The target was an anti-sigma factor antagonist from the bacterium Amycolatopsis. Its binding site was a largely nonpolar surface formed by helices and adjoining loops, with charged residues along one edge.

Target sequence: MSRVPRVPEEPAGLTTPTPLRVSARWPGGDVAVLAVEGELDLATADRLGAAFRRLVARRPRVVVVDLSGVAFLGSSGLAAIASALTAGVELRIVAPGSLGRIFALTALDKVLDVYDSVEEALAAG

The starting design, a helical minibinder of 81 residues: SKERIRKLGEEMAKDFEKLPLDDDEALREFYEKYVKKILELPEDVAENIALFFEAALKVEKGEPEAAKKSMEKFLEYFEKV

A model of the two together, with the target as the first chain:
Amino acid sequence: MSRVPRVPEEPAGLTTPTPLRVSARWPGGDVAVLAVEGELDLATADRLGAAFRRLVARRPRVVVVDLSGVAFLGSSGLAAIASALTAGVELRIVAPGSLGRIFALTALDKVLDVYDSVEEALAAG
Amino acid sequence: SKERIRKLGEEMAKDFEKLPLDDDEALREFYEKYVKKILELPEDVAENIALFFEAALKVEKGEPEAAKKSMEKFLEYFEKV
């Protein structure tokens, strides 16, 4: 069954392409890395929030949110990072290059610890 | 608390109205002054916080009139308190 006449289902099937991928790994015991890939905007920000809350439920000491794979970071994504990710865990943001400029421009680097790489974020302790 | 929120909105509106949007240092100083205060607002008061950040992104894109519109829409939120 073709999905050409329906807006949300092209290609066909029950699976909808996801513009955001979020995955978690535990490189060292009590430190978790949440890797984010794709576009972080109004349509996808809730997915990041949900993944973050699931990760925090496992009680990490530190969460590293790795934005290095983010192709687009919109204002809704920034709001989600600033609001949904401030819930009482030590948070480290990896935002290299032009992503880091966005955090400086909005002064979010004054309220979040921002790093150029996951290696640097993990080395912070 | 309503009075603190209303006063915050008034301060931001005055500062933004005077803000030269082609001055990167002035823009950053504006955001430095307010970002922490905005993030501390109650959830039901800060409903449109994305508009606060959107204004900065639009200035960066060279769209200062669109940036003004976003900030004005954000500030309308404070008039309802």

Helix 3 of the binder lay against target residues G74, S75, L78, A79 and A82 and reached across to R101, I102, L105, T106 and L108. Helix 2 mainly followed the target segment from A104 to V111.

All structures were computed, and the effect of each change on binding was likewise predicted rather than measured. Each trial made substitutions in the best binder so far, the incumbent, and these were carried forward only if the variant replaced it.

## Trial 1: L39N and F53L

Binder residue L39, in helix 2, rested on target A82, while F53, in helix 3, lay among target L78, A79, A82, T106 and L108. With L39N and F53L, the predicted interface was far worse than the incumbent's. No reliable binding arrangement emerged. A loss of nonpolar surface was the likely cause, though the effects of the two substitutions could not be separated.

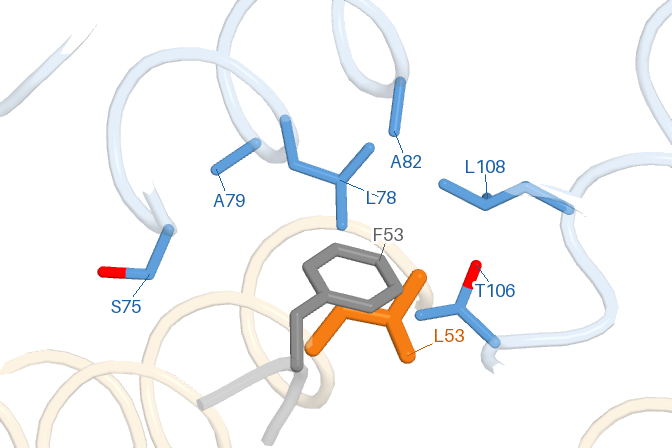
F53L beside target L78, A79, A82, T106 and L108, with the old side chain in gray, the new one in orange and target residues in blue. These views use one predicted model apiece and draw its polar contacts as dashes; the text counts only contacts that most of the models share.

## Trial 2: Y31L and F53L

F53L was next paired with Y31L, which replaced a helix 2 tyrosine lying against target T106. Predicted affinity fell sharply. L31 still met T106, but L53 no longer reached target A82, and other helix 3 contacts lapsed, including the salt bridge from binder E60 to target R101. Leucine probably filled the space less completely than the broad phenyl ring had.

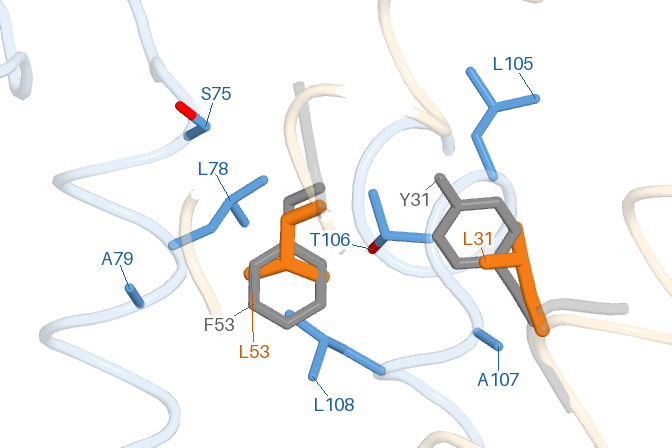
F53L and Y31L with target L78, A79, T106 and L108.

## Trial 3: R28S and E54S

In helix 2, R28 formed a hydrogen bond to the backbone of target A104 and a salt bridge with D109, close to the like charge of K110. In helix 3, E54 was hydrogen-bonded to target S75. When R28S and E54S were introduced, the computed verdict was essentially no change, and the incumbent stayed. The serines only grazed A104 and S75. The lost bonds may have been worth little on balance, as is common where water competes for polar groups.

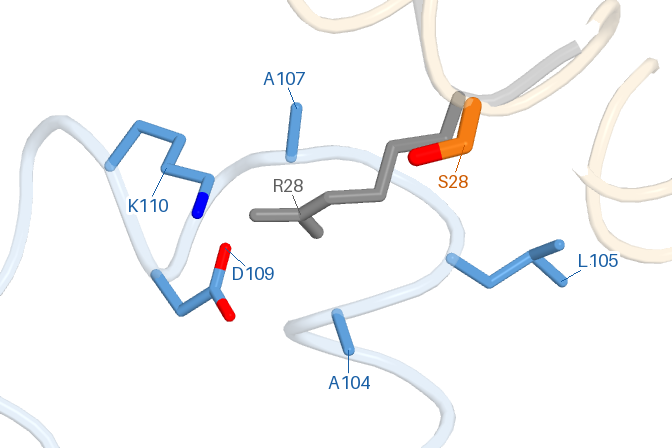
R28S with target A104, D109 and K110.

## Trial 4: L39M and L57I

Binder L39 touched target A82, and L57, in helix 3, fitted against target G74, S75, L78 and I102. Against the incumbent, L39M with L57I was predicted to give a poorer binder. Methionine added contacts with target L85, L108 and V111, but isoleucine kept only S75. Branching nearer the backbone may have cost more at position 57 than the longer reach at 39 could repay.

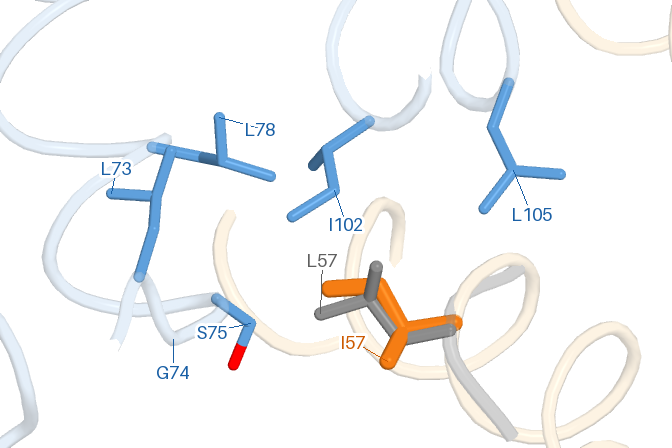
L57I with target G74, S75, L78 and I102.

## Trial 5: V35S and E60L

V35S replaced a helix 2 valine seated on target A107, and E60L a helix 3 glutamate that paired with target R101 and touched L105. The variant was modelled as binding much worse. S35 made a hydrogen bond to the backbone of target T106, and L60 met I102 and L105. These contacts apparently did not make up for the lost valine packing, the lost salt bridge, or both.

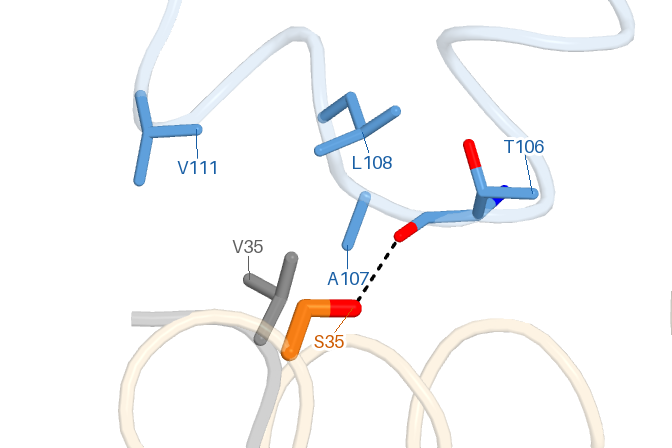
V35S with target T106, A107 and L108.

## Trial 6: V35R and I49Y

Binder V35 and the helix 3 residue I49 each faced a target alanine, A107 and A79 respectively. For V35R with I49Y, the computed interface was much poorer than the incumbent's. The binder could not be placed with confidence. Alanines allow a close approach, which may have left too little room for arginine or tyrosine.

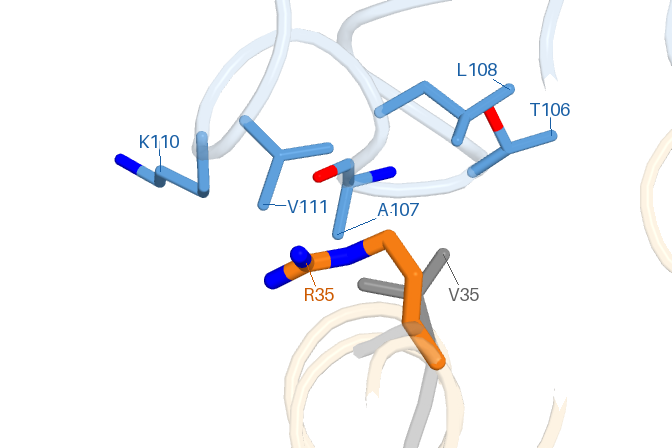
V35R with target A107, L108, K110 and V111.

## Trial 7: Y31K and L57G

Y31K put a charge where tyrosine had met target T106, and L57G removed the side chain covering target G74, S75, L78 and I102. Predicted affinity dropped steeply. The binder shifted, K31 formed a hydrogen bond to target S75, and R28 lost its bonds to target A104 and D109. The original position probably depended on packing by one or both of the replaced residues.

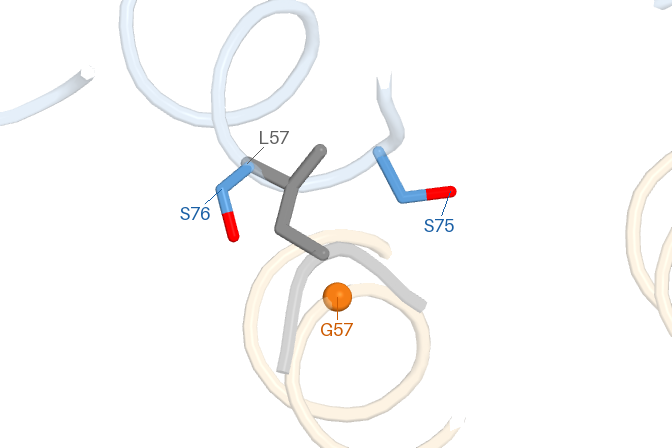
L57G near target S75 and S76, with the old binder laid onto the variant's pose.

## Trial 8: Y31T and V35M

Y31 and V35, a turn apart on binder helix 2, covered target T106 and A107. With Y31T and V35M introduced, the predicted verdict was severe impairment. There was no dependable model of the complex to explain it. Threonine may have been too short, or methionine too long, for a close fit along this segment.

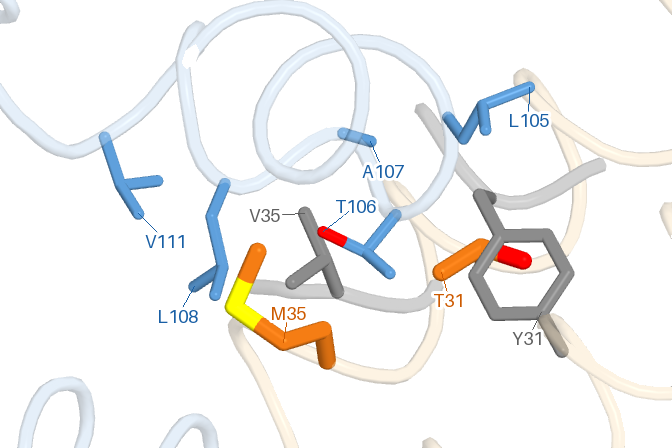
V35M and Y31T with target L105, T106, A107 and L108.

## Trial 9: Y31L and E60D

Y31L again replaced the ring on target T106, while E60D shortened the acid that met target R101 and L105. The pair was predicted to leave binding about equal to the incumbent's and was not kept. Both new residues preserved those contacts, and binder A56 and L57 gained T106, although L57 lost G74. Position 31 thus seemed not to require a ring, which pointed to F53L as the main liability in trial 2.

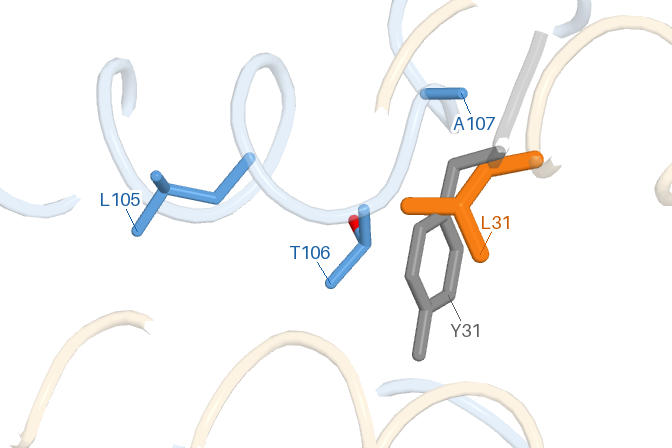
Y31L with target L105, T106 and A107.

## Trial 10: E54G and K58V

In helix 3, E54G removed the side chain bonded to target S75, and K58V replaced a lysine with no lasting target contact. Together they were computed to make the design bind far worse. G54 only brushed S75, and V58 stayed clear of the target. The contacts explained little, since the same hydrogen bond had been given up in trial 3. Glycine and valine both favor helices less than the residues they replaced and may have destabilized helix 3.

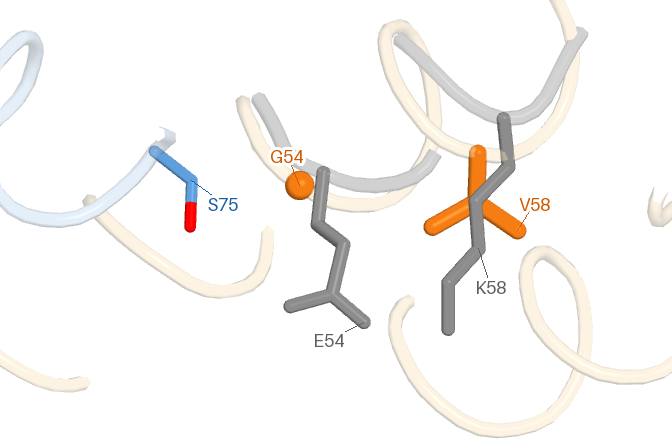
E54G and K58V with target S75.

## Trial 11: Y31T and L39K

Y31T and L39K altered the helix 2 residues resting on target T106 and A82, respectively. The modelled interface was far inferior to the incumbent's. No trustworthy placement of the binder was found. Lysine would have brought a charge to a mostly nonpolar patch, but Y31T, shared with trial 8, was also a plausible cause.

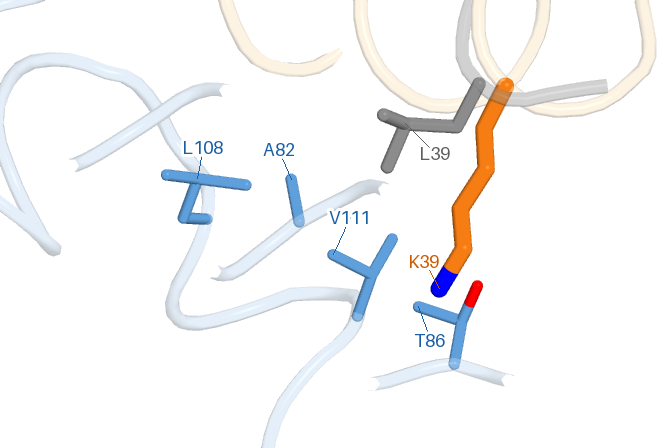
L39K near target A82, L108 and V111, with the variant laid onto the earlier design's pose.

## Trial 12: A50G and F53H

In helix 3, A50 touched target S75, and F53 spanned the site from L78, A79 and A82 to T106 and L108. Predicted affinity for the variant with A50G and F53H went down markedly. H53 kept only T106 and L108, while G50 scarcely reached S75 and A79. The smaller, more polar ring seemed unable to bridge the site, and glycine may also have loosened the helix.

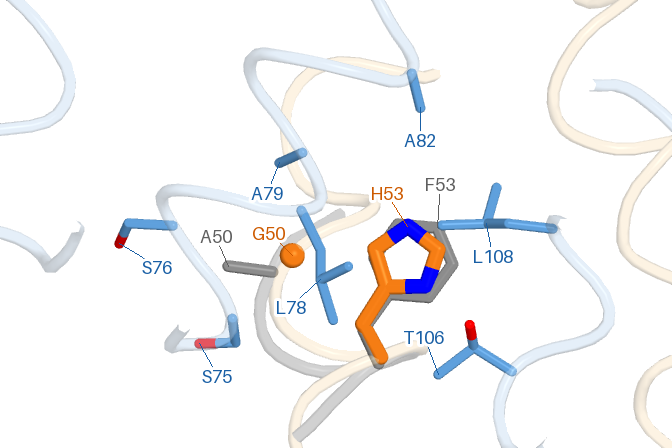
F53H and A50G with target S75, L78, A79, A82, T106 and L108.

## Trial 13: R28E and L39F

R28E reversed the charge of the residue bonded to target A104 and D109, and L39F enlarged the one on target A82. The computed verdict for binding was impairment. E28 made no persistent contact, whereas F39 met A82, L85 and V111. Since serine had seemed acceptable at 28, repulsion from D109 or an awkward fit of F39 was a likelier cause than the loss of arginine alone.

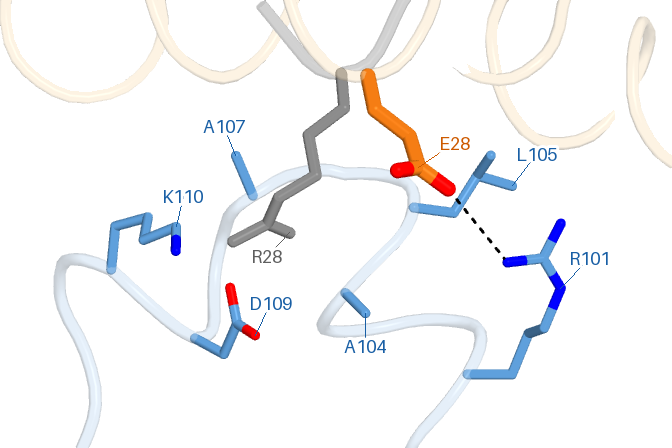
R28E with target A104, D109 and K110.

## Trial 14: L27I and Y31K

In helix 2, L27 lightly touched target L105, and Y31 lay on T106. Against the incumbent, L27I with Y31K was expected to give a much poorer binder. The binder moved, neither new residue held a target contact, and R28 parted from target A104 and D109. A shift had also accompanied Y31K in trial 7, suggesting that lysine was ill suited to covering T106.

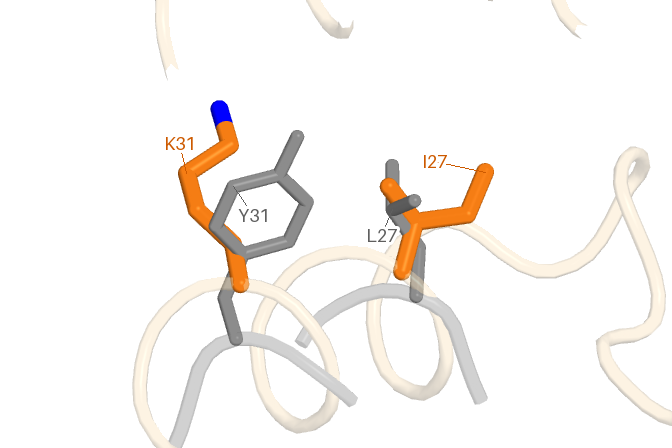
Y31K and L27I, with the old binder laid onto the variant's pose and no target residue near enough to be drawn.

## Trial 15: E32L and L39V

E32L replaced a helix 2 glutamate lying against target A107 and K110, and L39V shortened the leucine on target A82. The pair was predicted to make the design bind much more weakly. L32 still touched K110 and V39 met A82 and L85, but the binder was displaced, separating R28 from target A104 and D109, and Y31 from T106. Either the loss of an acid near K110 or the changed shape at 39 could have unseated helix 2.

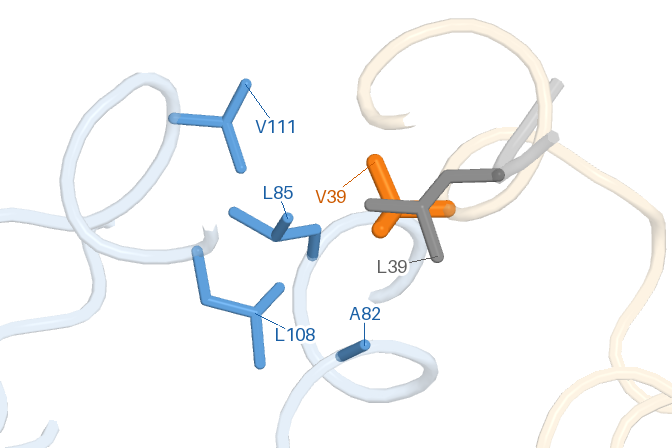
L39V with target A82, L85, L108 and V111.

## Trial 16: D24E and A46Q

Neither D24 in binder helix 2 nor A46 in helix 3 consistently touched the target. With D24E and A46Q, the predicted interface was better than the incumbent's, and this variant became the new incumbent. E24 just reached target R101, while Q46 remained out of contact. Binder F53 gained target S75, and L39 lost A82. The longer acid may have felt the charge of R101 more strongly, but the contacts gave no clear explanation.

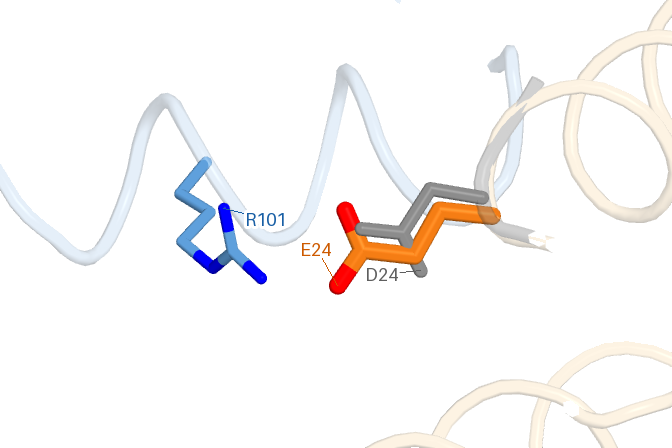
D24E with target R101.

## Trial 17: V35S and F53N

In the new incumbent, V35 sat on target A107, and F53 met target S75, L78, A79, A82, T106 and L108. Predicted affinity fell a long way with V35S and F53N. The complex had no well-defined arrangement. As earlier trials at both positions had suggested, small polar side chains probably could not replace nonpolar packing at the center of the interface.

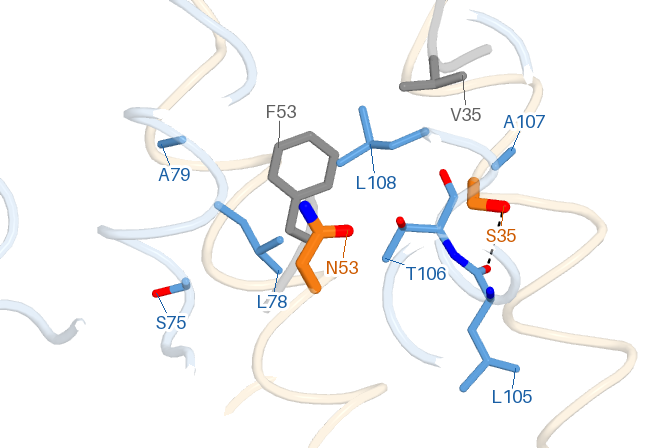
F53N and V35S with target L78, A79, T106, A107 and L108.

## Trial 18: E32H and A50L

Binder E32 lay against target K110, and A50 against target S75. When E32H and A50L were introduced, the modelled verdict was a large loss of binding. H32 retained K110 and L50 reached both S75 and S76, but binder I49 came away from target A79. Leucine may have wedged helix 3 off the surface, and removing the acid beside K110 may have contributed.

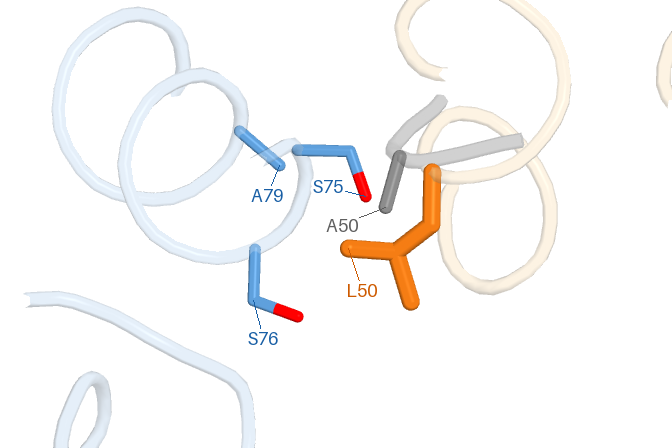
A50L with target S75, S76 and A79.

## Trial 19: L27I and V59A

L27I reshaped the leucine that skimmed target L105, and V59A trimmed a helix 3 valine with no regular target contact. Against the incumbent, the pair was predicted to give a better binder, and both substitutions were kept. I27 now rested against L105, as did binder E24, while A59 stayed outside the interface. Fuller coverage of L105 was a plausible reason, though an indirect effect of V59A could not be excluded. The result also pointed to Y31K as the liability in trial 14.

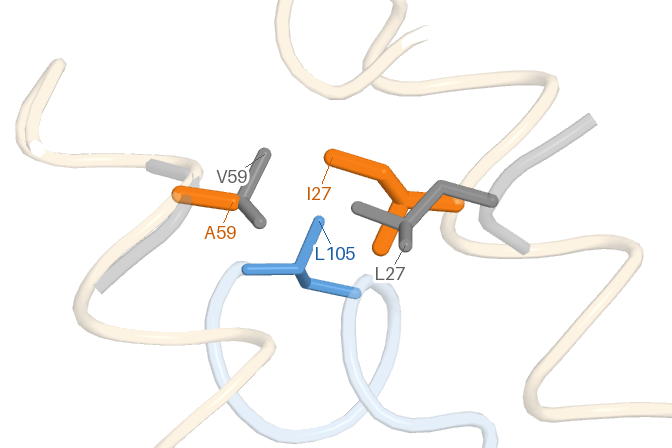
L27I and V59A with target L105.

## The final design and the preferences of the site

The best design overall came from trial 19 and carried D24E, L27I, A46Q and V59A. It was predicted to bind better than the starting design, and its interface was modelled with confidence.

Final sequence: SKERIRKLGEEMAKDFEKLPLDDEEAIREFYEKYVKKILELPEDVQENIALFFEAALKAEKGEPEAAKKSMEKFLEYFEKV

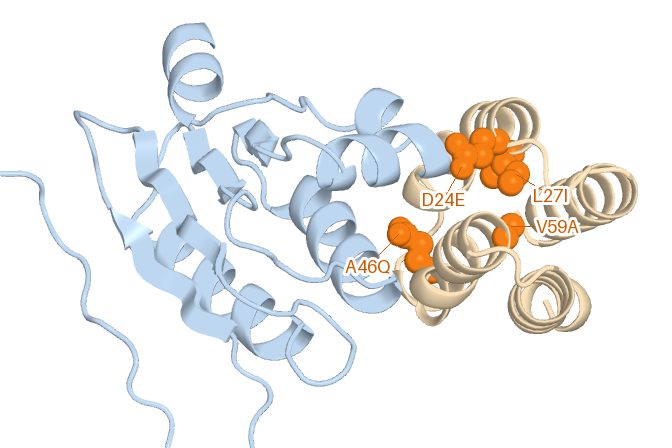
The whole final complex, with the target in pale blue, the binder in pale orange and the side chains that differ from the start as orange spheres.

Because every substitution came with a partner, preferences at single positions remained inferences. The predictions favored a nonpolar center built around binder F53, whose ring bridged target L78, A79 and A82 to T106 and L108. Around it they favored leucine at 57 against target L78 and I102, valine at 35 on A107, tyrosine or leucine at 31 on T106, isoleucine at 49 on A79, and a small alanine at 50 beside S75. No variant that replaced leucine at 39 matched its incumbent, even when the new side chain touched more of the target.

At the rim, the favored designs kept acids at binder positions 32 and 60, near target K110 and R101, although in the final model E60 touched only L105. The polar bonds of R28 and E54 appeared dispensable when both became serine. The predicted gains came from pairs that left the central residues in place and ultimately set binder E24 and I27 against target L105.

The predictions disfavored variants with a smaller or more polar residue at 53, lysine or threonine at 31, a polar or longer residue at 35, a polar residue at 39, or added bulk at 49 or 50. They also went against every variant that put glycine into helix 3.